The target is 6-carboxy-5,6,7,8-tetrahydropterin synthase from Betaproteobacteria.

Target sequence: MLLYTTFCFEASHSLQAPIGVPSVHGHSYWARVWIASSREQLTPLPSLETEAKRVAALLDHQHLNDLMDHQPTMEALVDYIRAQWQGPALKRVHVWRESLGCGVEWSAS

Starting nanobody, numbered sequentially along the chain: QVQLVESGGGLVQAGGSLRLSCAASGSDISSYATGWYRQAPGKQRELVAAINSNGNLIYADSVKGRFTLSRDNAKNTVYLQMNSLKPEDTAVYYCNVMKTRGYWGQGTQVTVSS

Folding the sequences together gives this model.
């Protein structure tokens, strides 16, 4: 079974052609993270939410190009979230923008 | 300022091994998420392996079981042991420290020939 939480952040970026438009843009991002859950060992939801809020705060109100110092695609955001995560091992990460019908998802094999 | 110096890249045949090193100065890497990313020609930079301040390790699925990340806090250095190398592992490998911003080394080339 999987347990999840969702968080959002506001951030700006620019992307080099052909990946994106080089001018600076601001976006509302959403992320959802999943961890393993079992009937034998339950994870407290407040601890999961607290860790998600910590990661959101690292991203919120940031210019992602400065934060990552490479092309801040949604794929790069997935990698960033995975690398920063201090909670239980992530099983899935999904990043998307509210204004688009698309996003990026990583799943543990 | 944080400075990162990568070493250990080179040319190796498929099935071979390499050990990458990243020596850091100007910051204690045990306080931040630290690891390795790679970028192949025409591709975006991707996470390979990282260790956070709690000691939690993550690996890309494509390298899990073949690569091992370790950290020597006394030397302020992270290592990537790369075993069972494949041509698909060919890339420039970058060391990264995620302090208030991302810090990167200049990269070390790894080339795996068939």
């Amino acid at each position: 079974m999987l347990l999840y939480t969702t968080f959002c952040f506001e951030a700006s970026h620019s992307l080099q052609a052909p990946i994106g438009v080089p001018s600076v843009h601001g976006h509302s991002y959403w992320a959802r993270v999943w961890i393993a859950s079992s009937r034998e060992q339950l994870t407290p939801l407040p601890s999961l939410e607290t860790e998600a809020k910590r990661v959101a705060a690292l991203l919120d109100h940031q210019h992602l190009n400065d934060l990552m110092d490479h092309q801040p695609t949604m794929e790069a955001l997935v990698d960033y979230i995975r690398a920063q995560w201090q909670g239980p091992a992530l099983k899935r990460v999904h990043v998307w923008r509210e204004s688009l019908g698309c996003g990026v998802e990583w799943s543990a094999s | 300022q944080v400075q990162l110096v990568e070493s250990g890249g080179g040319l190796v045949q498929a099935g071979g091994s390499l050990r990458l090193s990243c020596a850091a100065s100007g910051s204690d890497i045990s306080s931040y998420a630290t690891g390795w990313y790679r970028q192949a020609p025409g591709k975006q930079r991707e996470l390979v392996a990282a260790i956070n301040s709690n000691g939690n390790l993550i690996y890309a699925d494509s390298v899990k079981g073949r690569f091992t990340l370790s950290r020597d806090n006394a030397k302020n250095t992270v290592y990537l042991q790369m075993n069972s190398l494949k041509p698909e592992d060919t890339a420039v490998y970058y060391c990264n420290v995620m302090k208030t911003r991302g810090y990167w080394g200049q990269g070390t080339q790894v080339t795996v020939s068939s």

Nothing here has been measured: every structure and every effect on binding is a computed prediction.

## Mutant 1: N54R

What does an arginine do at position 54, in the nanobody's CDR2?

Result: Predicted binding is much weaker. Asn54 only grazes the target's Gln86, yet with arginine the model cannot place the nanobody reliably. Such a light contact does not explain the loss, though a long, charged side chain may be hard to accommodate here.

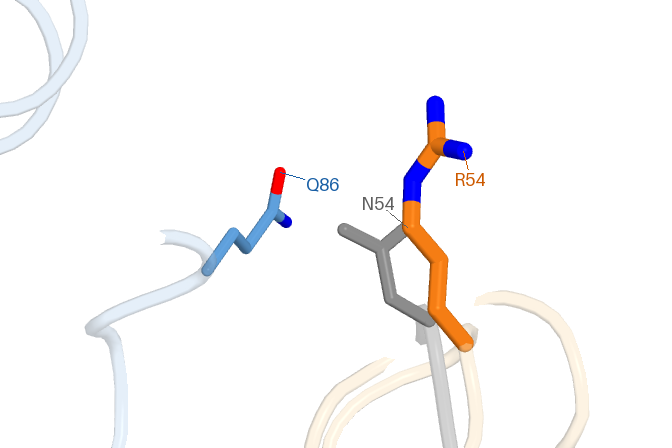
N54R laid onto the parent's pose near Gln86, with the old side chain gray, the new one orange and target residues blue. Throughout, dashed lines are the polar contacts of just the one model drawn; some don't hold up in repeat predictions, and the text doesn't count them.

## Mutant 2: I58V and R101Q

How does a shorter side chain in CDR2 combine with removing a charge from CDR3?

Result: The pair ranks far worse. In the parent, Ile58 rests against the target's helical Arg82 and Ala83, while Arg101 brushes its Asp66 and Leu67. The mutant has no dependable binding mode, and either substitution could be responsible.

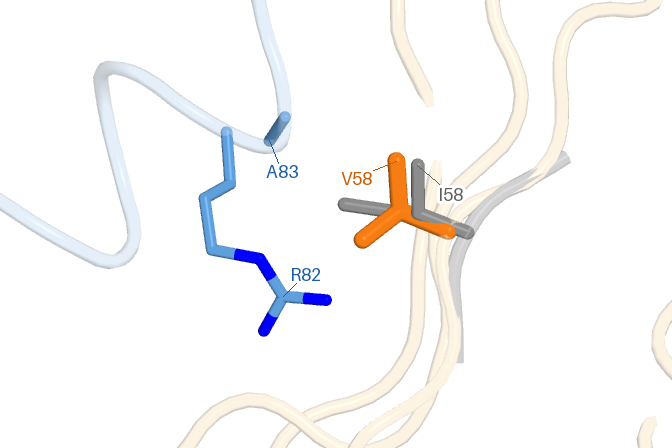
I58V overlaid on the parent's pose, with target residues Arg82 and Ala83.

## Mutant 3: A50W and Y59W

What happens with two tryptophans in CDR2?

Result: They are predicted to weaken binding sharply. Ala50 sits against the target's Ala83, and Tyr59 hydrogen-bonds through its backbone to the target's Arg82. The mutant's placement is uncertain. A large ring may not fit where a methyl group did, but the two effects cannot be separated.

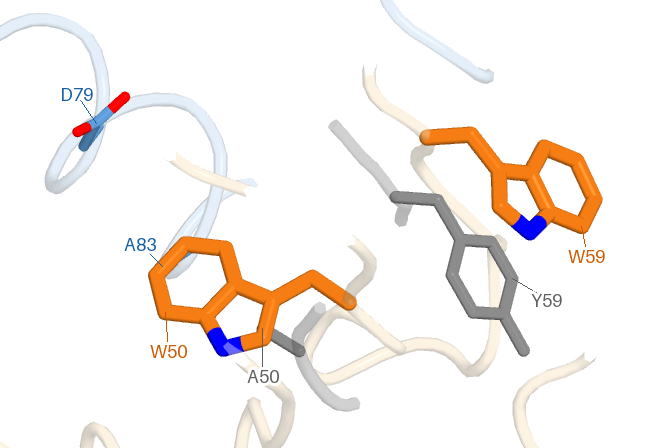
A50W and Y59W beside the target's Asp79 and Ala83.

## Mutant 4: N54T, Y59W and G102K

How does Y59W fare alongside a threonine in CDR2 and a lysine in CDR3?

Result: By the model, this mutant is far less likely to bind. No convincing complex forms. Besides altering the positions near the target's Gln86 and Arg82, it replaces Gly102, whose backbone pairs with that of the target's Leu67. Lysine could disturb this close approach, though it is not tested alone.

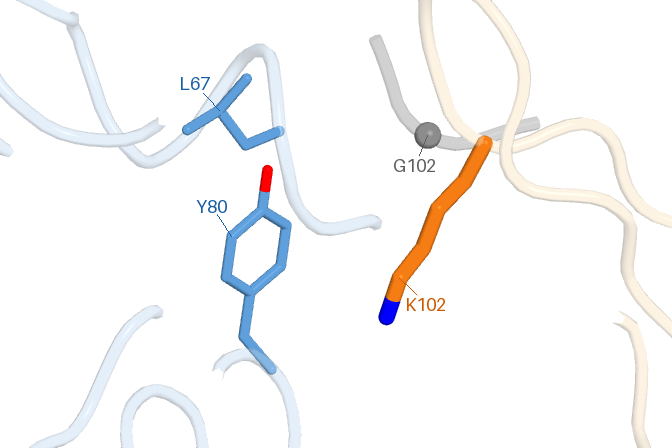
G102K with target residues Leu67 and Tyr80.

## Mutant 5: I58M

Can methionine stand in for isoleucine in CDR2?

Result: Predicted affinity is much lower. Ile58 lies against the target's Arg82 and Ala83, and the model finds no reliable arrangement with methionine. Both residues are hydrophobic, so shape probably matters: methionine is longer, more flexible and unbranched.

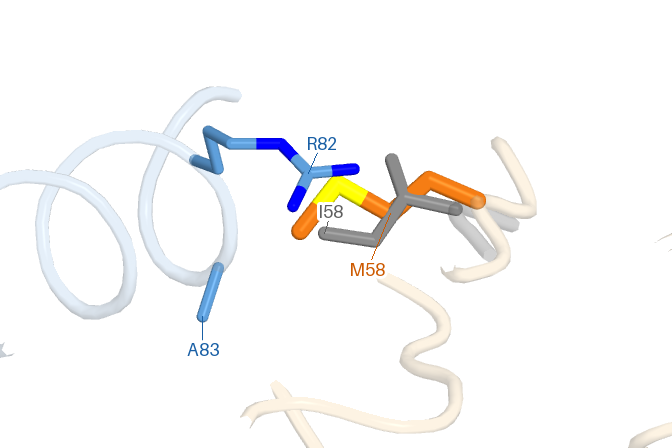
I58M next to the target's Arg82 and Ala83.

## Mutant 6: I58V and Y59L

What if two neighboring CDR2 residues both shrink?

Result: The pair is predicted to strengthen binding, and this mutant becomes the parent. Val58 keeps the packing on the target's Arg82 but gives up Ala83, and Leu59 preserves the backbone hydrogen bond to Arg82. Elsewhere, the nanobody's Tyr37 now meets the target's His70, and its Asn56 bonds to the backbone of the target's Gly87. The smaller residues may let the nanobody settle differently, with the credit going to the pair.

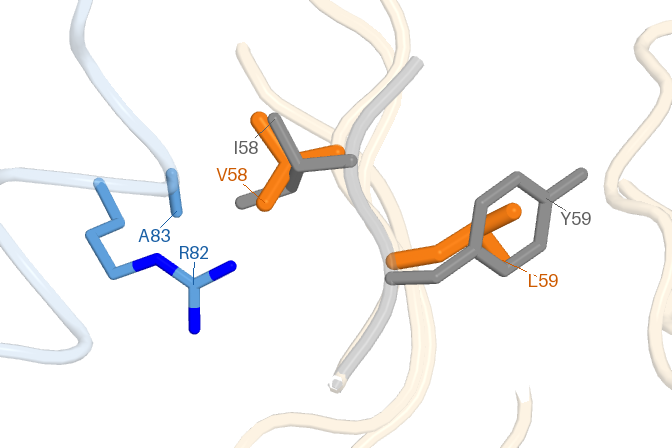
I58V and Y59L with target residues Arg82 and Ala83.

## Mutant 7: S53V, T100S and G102P

What comes of a valine in CDR2 plus a serine and a proline in CDR3?

Result: The mutant ranks far worse, with no trustworthy docking. Valine cannot make Ser53's side-chain hydrogen bond to the target's Gln86. Proline stiffens the chain and lacks a backbone NH, a possible problem where this parent's Gly102 pairs with the backbone of the target's Asp66. Thr100 only skims the target's Leu67. The blame cannot be divided among them.

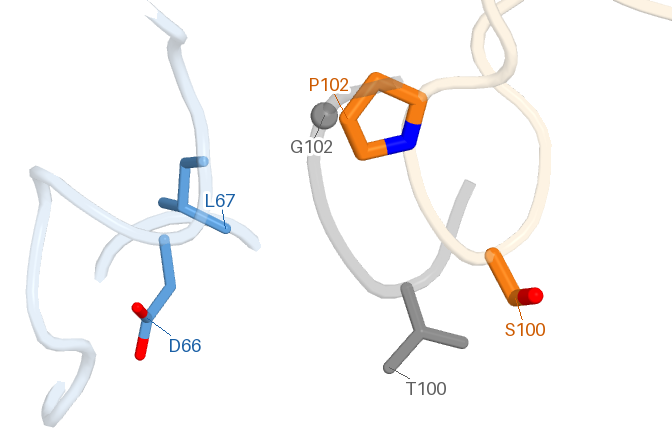
G102P and T100S near the target's Asp66 and Leu67.

## Mutant 8: N56S and M98D

How do a serine in CDR2 and an aspartate in CDR3 affect the complex?

Result: Predicted binding is far weaker, and the pose becomes uncertain. Asn56 bonds to the target backbone at Gln86 and Gly87, which serine may be too short to reach. Met98 leans on the target's Tyr80, where aspartate would put a charge in place of a hydrophobic contact. Either could be costly.

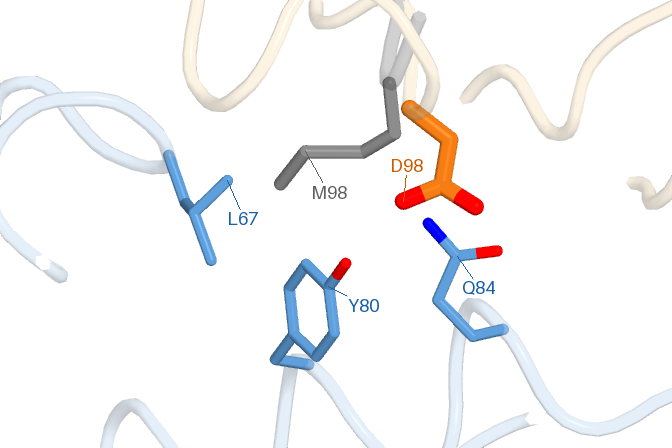
M98D superimposed on the parent's pose, with the target's Leu67, Tyr80 and Gln84.

## Mutant 9: N52T

Does it matter which small polar residue occupies position 52 in CDR2?

Result: Threonine makes predicted affinity much lower. Asn52 hydrogen-bonds to the backbone of the target's Trp85 and packs against its Gln86, and the mutant cannot be positioned with confidence. With the current neighbors, the loop seems to depend on the reach of asparagine's amide.

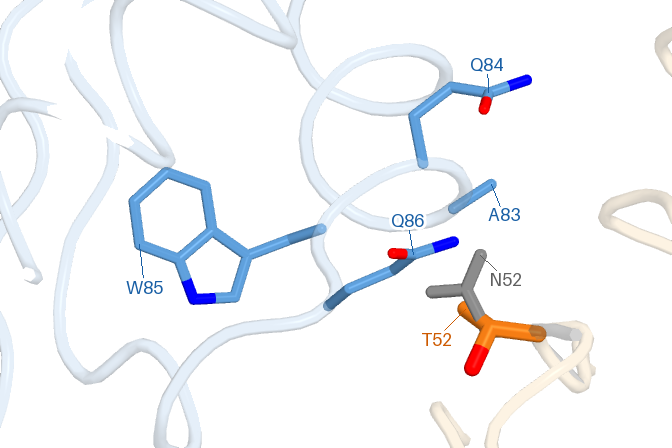
N52T beside target residues Ala83, Gln84, Trp85 and Gln86.

## Mutant 10: A33S

What does adding a hydroxyl group in CDR1 do?

Result: The model finds this mutant more likely to bind, so it is the new parent. Ala33 hardly reaches the target's Ala83 and Gln84, whereas Ser33 hydrogen-bonds to the Ala83 backbone. The nanobody's CDR3 contacts shift too: Lys99 and Thr100 bond through their backbones to the target's Gln84 and Tyr80, respectively, and Thr100 packs against its Leu58. Gly102 trades its backbone partner, Asp66, for Leu67. The hydroxyl probably supplies an anchor while adding little bulk.

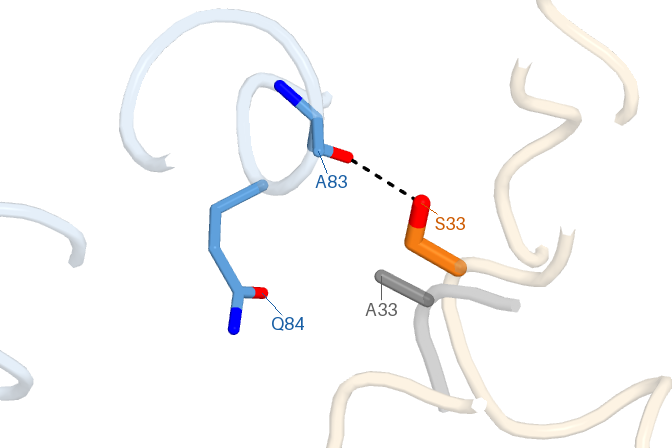
A33S with the target's Ala83 and Gln84.

## Mutant 11: T100I

How does a more hydrophobic residue fare at position 100 in CDR3?

Result: Isoleucine is predicted to weaken binding. Like Thr100, Ile100 touches the target's Leu58 and keeps the backbone hydrogen bond to its Tyr80. The contacts therefore leave the drop unexplained, although the site may prefer some polarity.

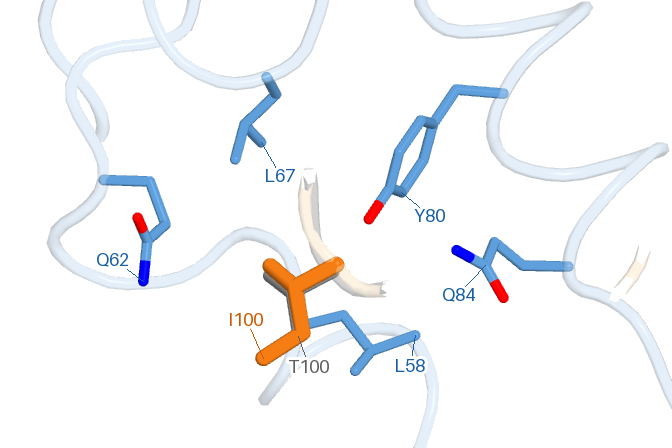
T100I among target residues Leu58, Gln62, Leu67, Tyr80 and Gln84.

## Mutant 12: S33A, L59Y and K99R

What if two positions return to their starting residues while a CDR3 lysine becomes arginine?

Result: Predicted affinity is far lower, and no clear binding mode emerges. Alanine removes Ser33's hydrogen bond to the target's Ala83. Leu59 and Lys99 bond to the target's Arg82 and Gln84 through backbone atoms, which their replacements still have. Losing the hydroxyl plausibly contributes, but the larger side chains may as well.

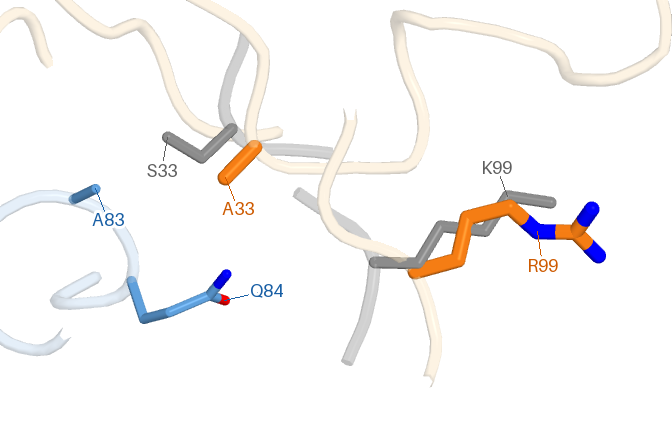
S33A and K99R near the target's Ala83 and Gln84.

## Mutant 13: G102S

What is the effect of giving position 102 in CDR3 a small side chain?

Result: The mutant ranks worse. Gly102 pairs backbone to backbone with the target's Leu67, and Ser102 still hydrogen-bonds to that residue's main chain. The nanobody's Met98 gains packing on the target's Ala83, but its Tyr37 loses His70. Even a small side chain may nudge the nanobody away from its preferred fit.

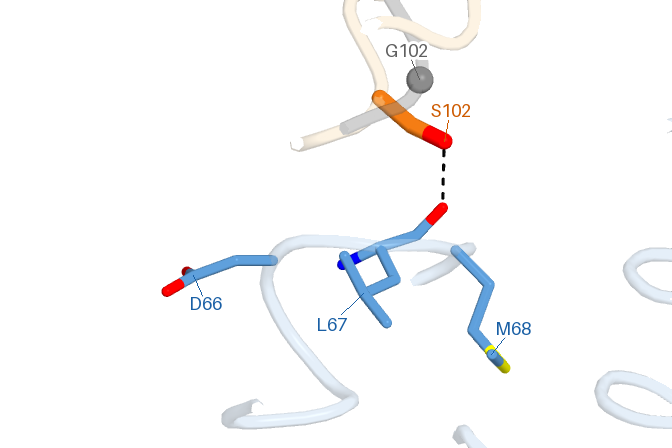
G102S with target residues Asp66, Leu67 and Met68.

## Mutant 14: N56T and T100Y

How does a threonine in CDR2 combine with an aromatic ring in CDR3?

Result: Predicted binding is weaker. Thr56 lacks Asn56's hydrogen bond to the target's Gly87 backbone. Tyr100 only grazes the target's Leu67, giving up Thr100's contacts with Leu58 and Tyr80. The nanobody's Lys99 and Arg101 also let go of Gln84 and Leu67. Its Leu47 and Asn52 make new contacts with the target's Ala83, which apparently do not compensate.

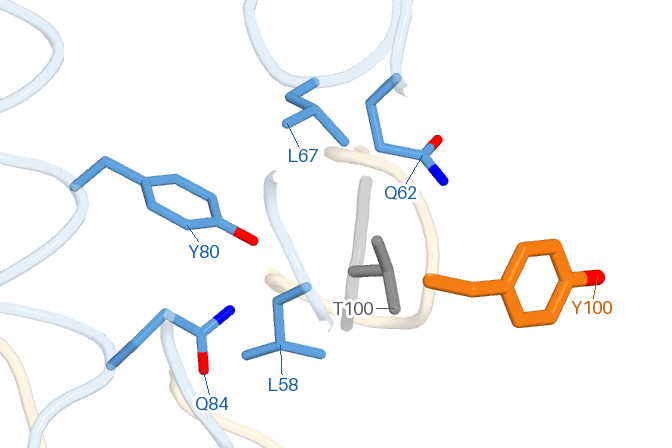
T100Y among the target's Leu58, Gln62, Leu67, Tyr80 and Gln84.

## Mutant 15: N52T, S53G and T100Q

What does N52T do with a glycine next door and a glutamine in CDR3?

Result: Predicted affinity is higher, and all three substitutions pass into the parent. Gln100 keeps threonine's contacts with the target's Leu58 and Tyr80 and adds a hydrogen bond to the Leu58 backbone. Thr52 and Gly53 give up the hydrogen bonds to the target's Trp85 and Gln86, but the nanobody's Asn54 now packs against Gln86 and bonds to its backbone.

N52T alone ranked far worse in an earlier parent, so context matters. Glycine may let CDR2 rearrange, or glutamine may offset the losses, but neither is tested separately.

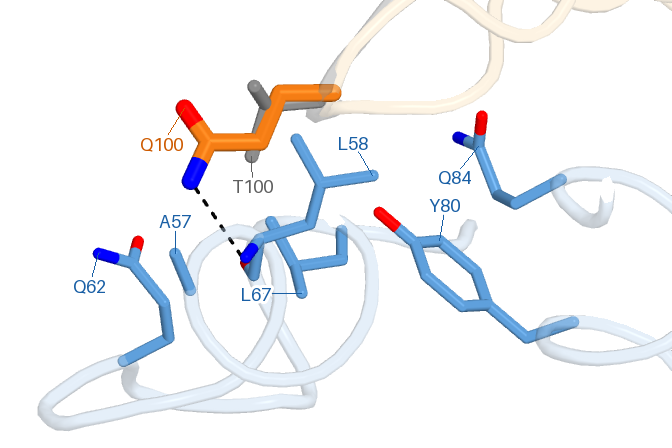
T100Q with target residues Ala57, Leu58, Gln62, Leu67, Tyr80 and Gln84.

## Mutant 16: S33H and V58T

What happens with a histidine in CDR1 and a threonine in CDR2?

Result: The pair is predicted to weaken binding greatly, leaving the complex poorly defined. Histidine may be too large to copy Ser33's bond to the target's Ala83 backbone. Threonine resembles Val58 in shape but brings a hydroxyl to the packing against the target's Arg82. Either might account for the drop.

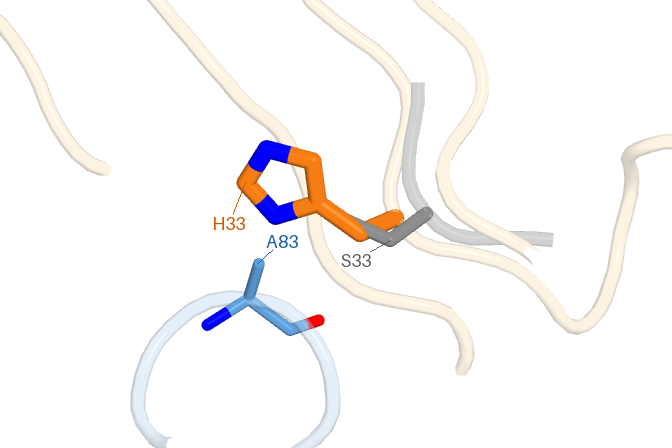
S33H beside the target's Ala83.

## Mutant 17: S33I and N54Y

How do larger, more hydrophobic residues fare in CDR1 and CDR2?

Result: This mutant is much less likely to bind, according to the model, which cannot settle on a pose. Ser33 and Asn54 hydrogen-bond to the target backbone at Ala83 and Gln86. Isoleucine has no polar group to offer, and tyrosine holds its hydroxyl much farther out, so both bonds are probably at risk.

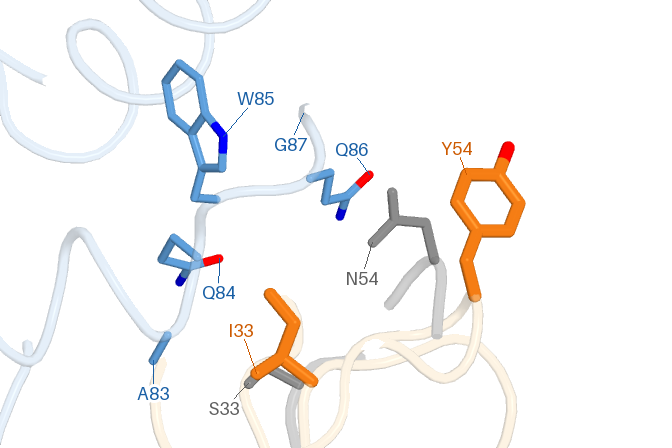
N54Y and S33I laid onto the parent's pose, with target residues Ala83 through Gly87.

## Mutant 18: G53S, N54D and R101Q

What if CDR2 regains its serine and acquires an aspartate while CDR3 loses its arginine?

Result: The combination ranks far worse and yields no credible placement. In the parent, Gly53 lightly touches the target's Gln86, Asn54 bonds to that residue's backbone, and Arg101 lies against the target's Leu67. Both loops change and the net charge becomes more negative, so this mutant cannot single out a cause.

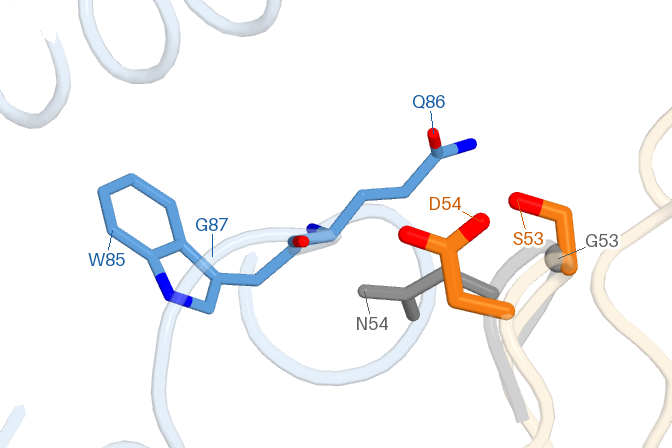
N54D and G53S overlaid on the parent's pose near the target's Trp85, Gln86 and Gly87.

## Mutant 19: N54D

What does the aspartate do by itself?

Result: Predicted binding is much weaker, again without a reliable pose. Aspartate is about the size of Asn54 but charged, and it cannot donate a side-chain hydrogen bond. That probably suits the target's Gln86 backbone poorly. This substitution could be enough to explain the previous mutant's result.

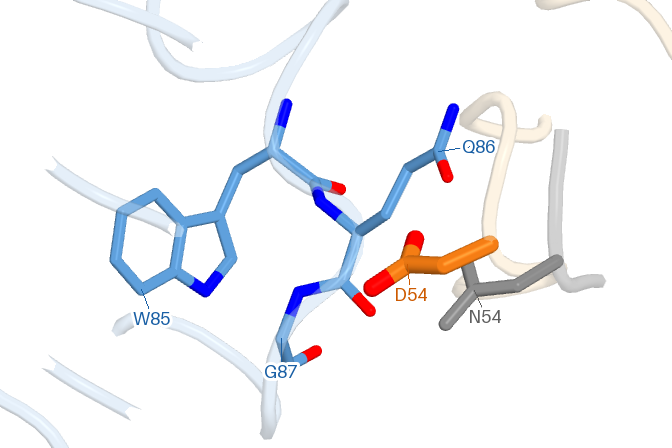
N54D superimposed on the parent's pose, with the target's Trp85, Gln86 and Gly87.

## What this target wants

The best design is mutant 15, carrying A33S, N52T, S53G, I58V, Y59L and T100Q. It ranks far better than the starting nanobody, and its interface is predicted with confidence.

Final sequence: QVQLVESGGGLVQAGGSLRLSCAASGSDISSYSTGWYRQAPGKQRELVAAITGNGNLVLADSVKGRFTLSRDNAKNTVYLQMNSLKPEDTAVYYCNVMKQRGYWGQGTQVTVSS

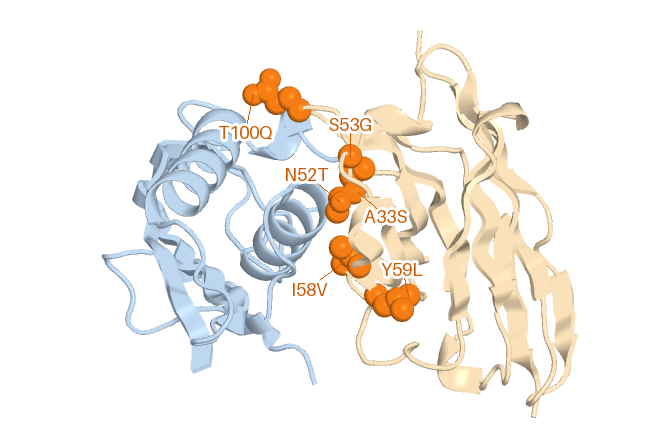
The whole final complex, with the target pale blue, the nanobody pale orange and side chains that differ from the start as orange spheres.

The predictions favor modestly sized polar side chains that reach the target's backbone: Ser33 to Ala83, Asn54 to Gln86, Asn56 to Gly87 and Gln100 to Leu58. The nanobody's Thr52 and Gly53 are supported only together with Gln100.

Along the target's helix, the model favors compact hydrophobic Val58 at Arg82, paired with Leu59, and the nanobody retains Met98 against Tyr80. The binder's own backbone matters too, with Leu59 bonding to the target's Arg82, Lys99 to Gln84, Gln100 to Tyr80 and Gly102 to Leu67. The nanobody's Arg101 also packs against Leu67.

The framework, never varied here, completes the interface. Its Tyr37, Arg45 and Trp104 gather around the target's His70, while its Gln44 bonds to Thr73 and its Leu47 to Asp79.

Single substitutions argue against arginine or aspartate at binder position 54, methionine at 58, isoleucine at 100, serine at 102 and N52T on its own. Bulky residues at 33, 50 and 59 also look unfavorable, though that evidence comes only from combined substitutions. Overall, the predictions favor close fit and well-placed hydrogen bonds over added bulk.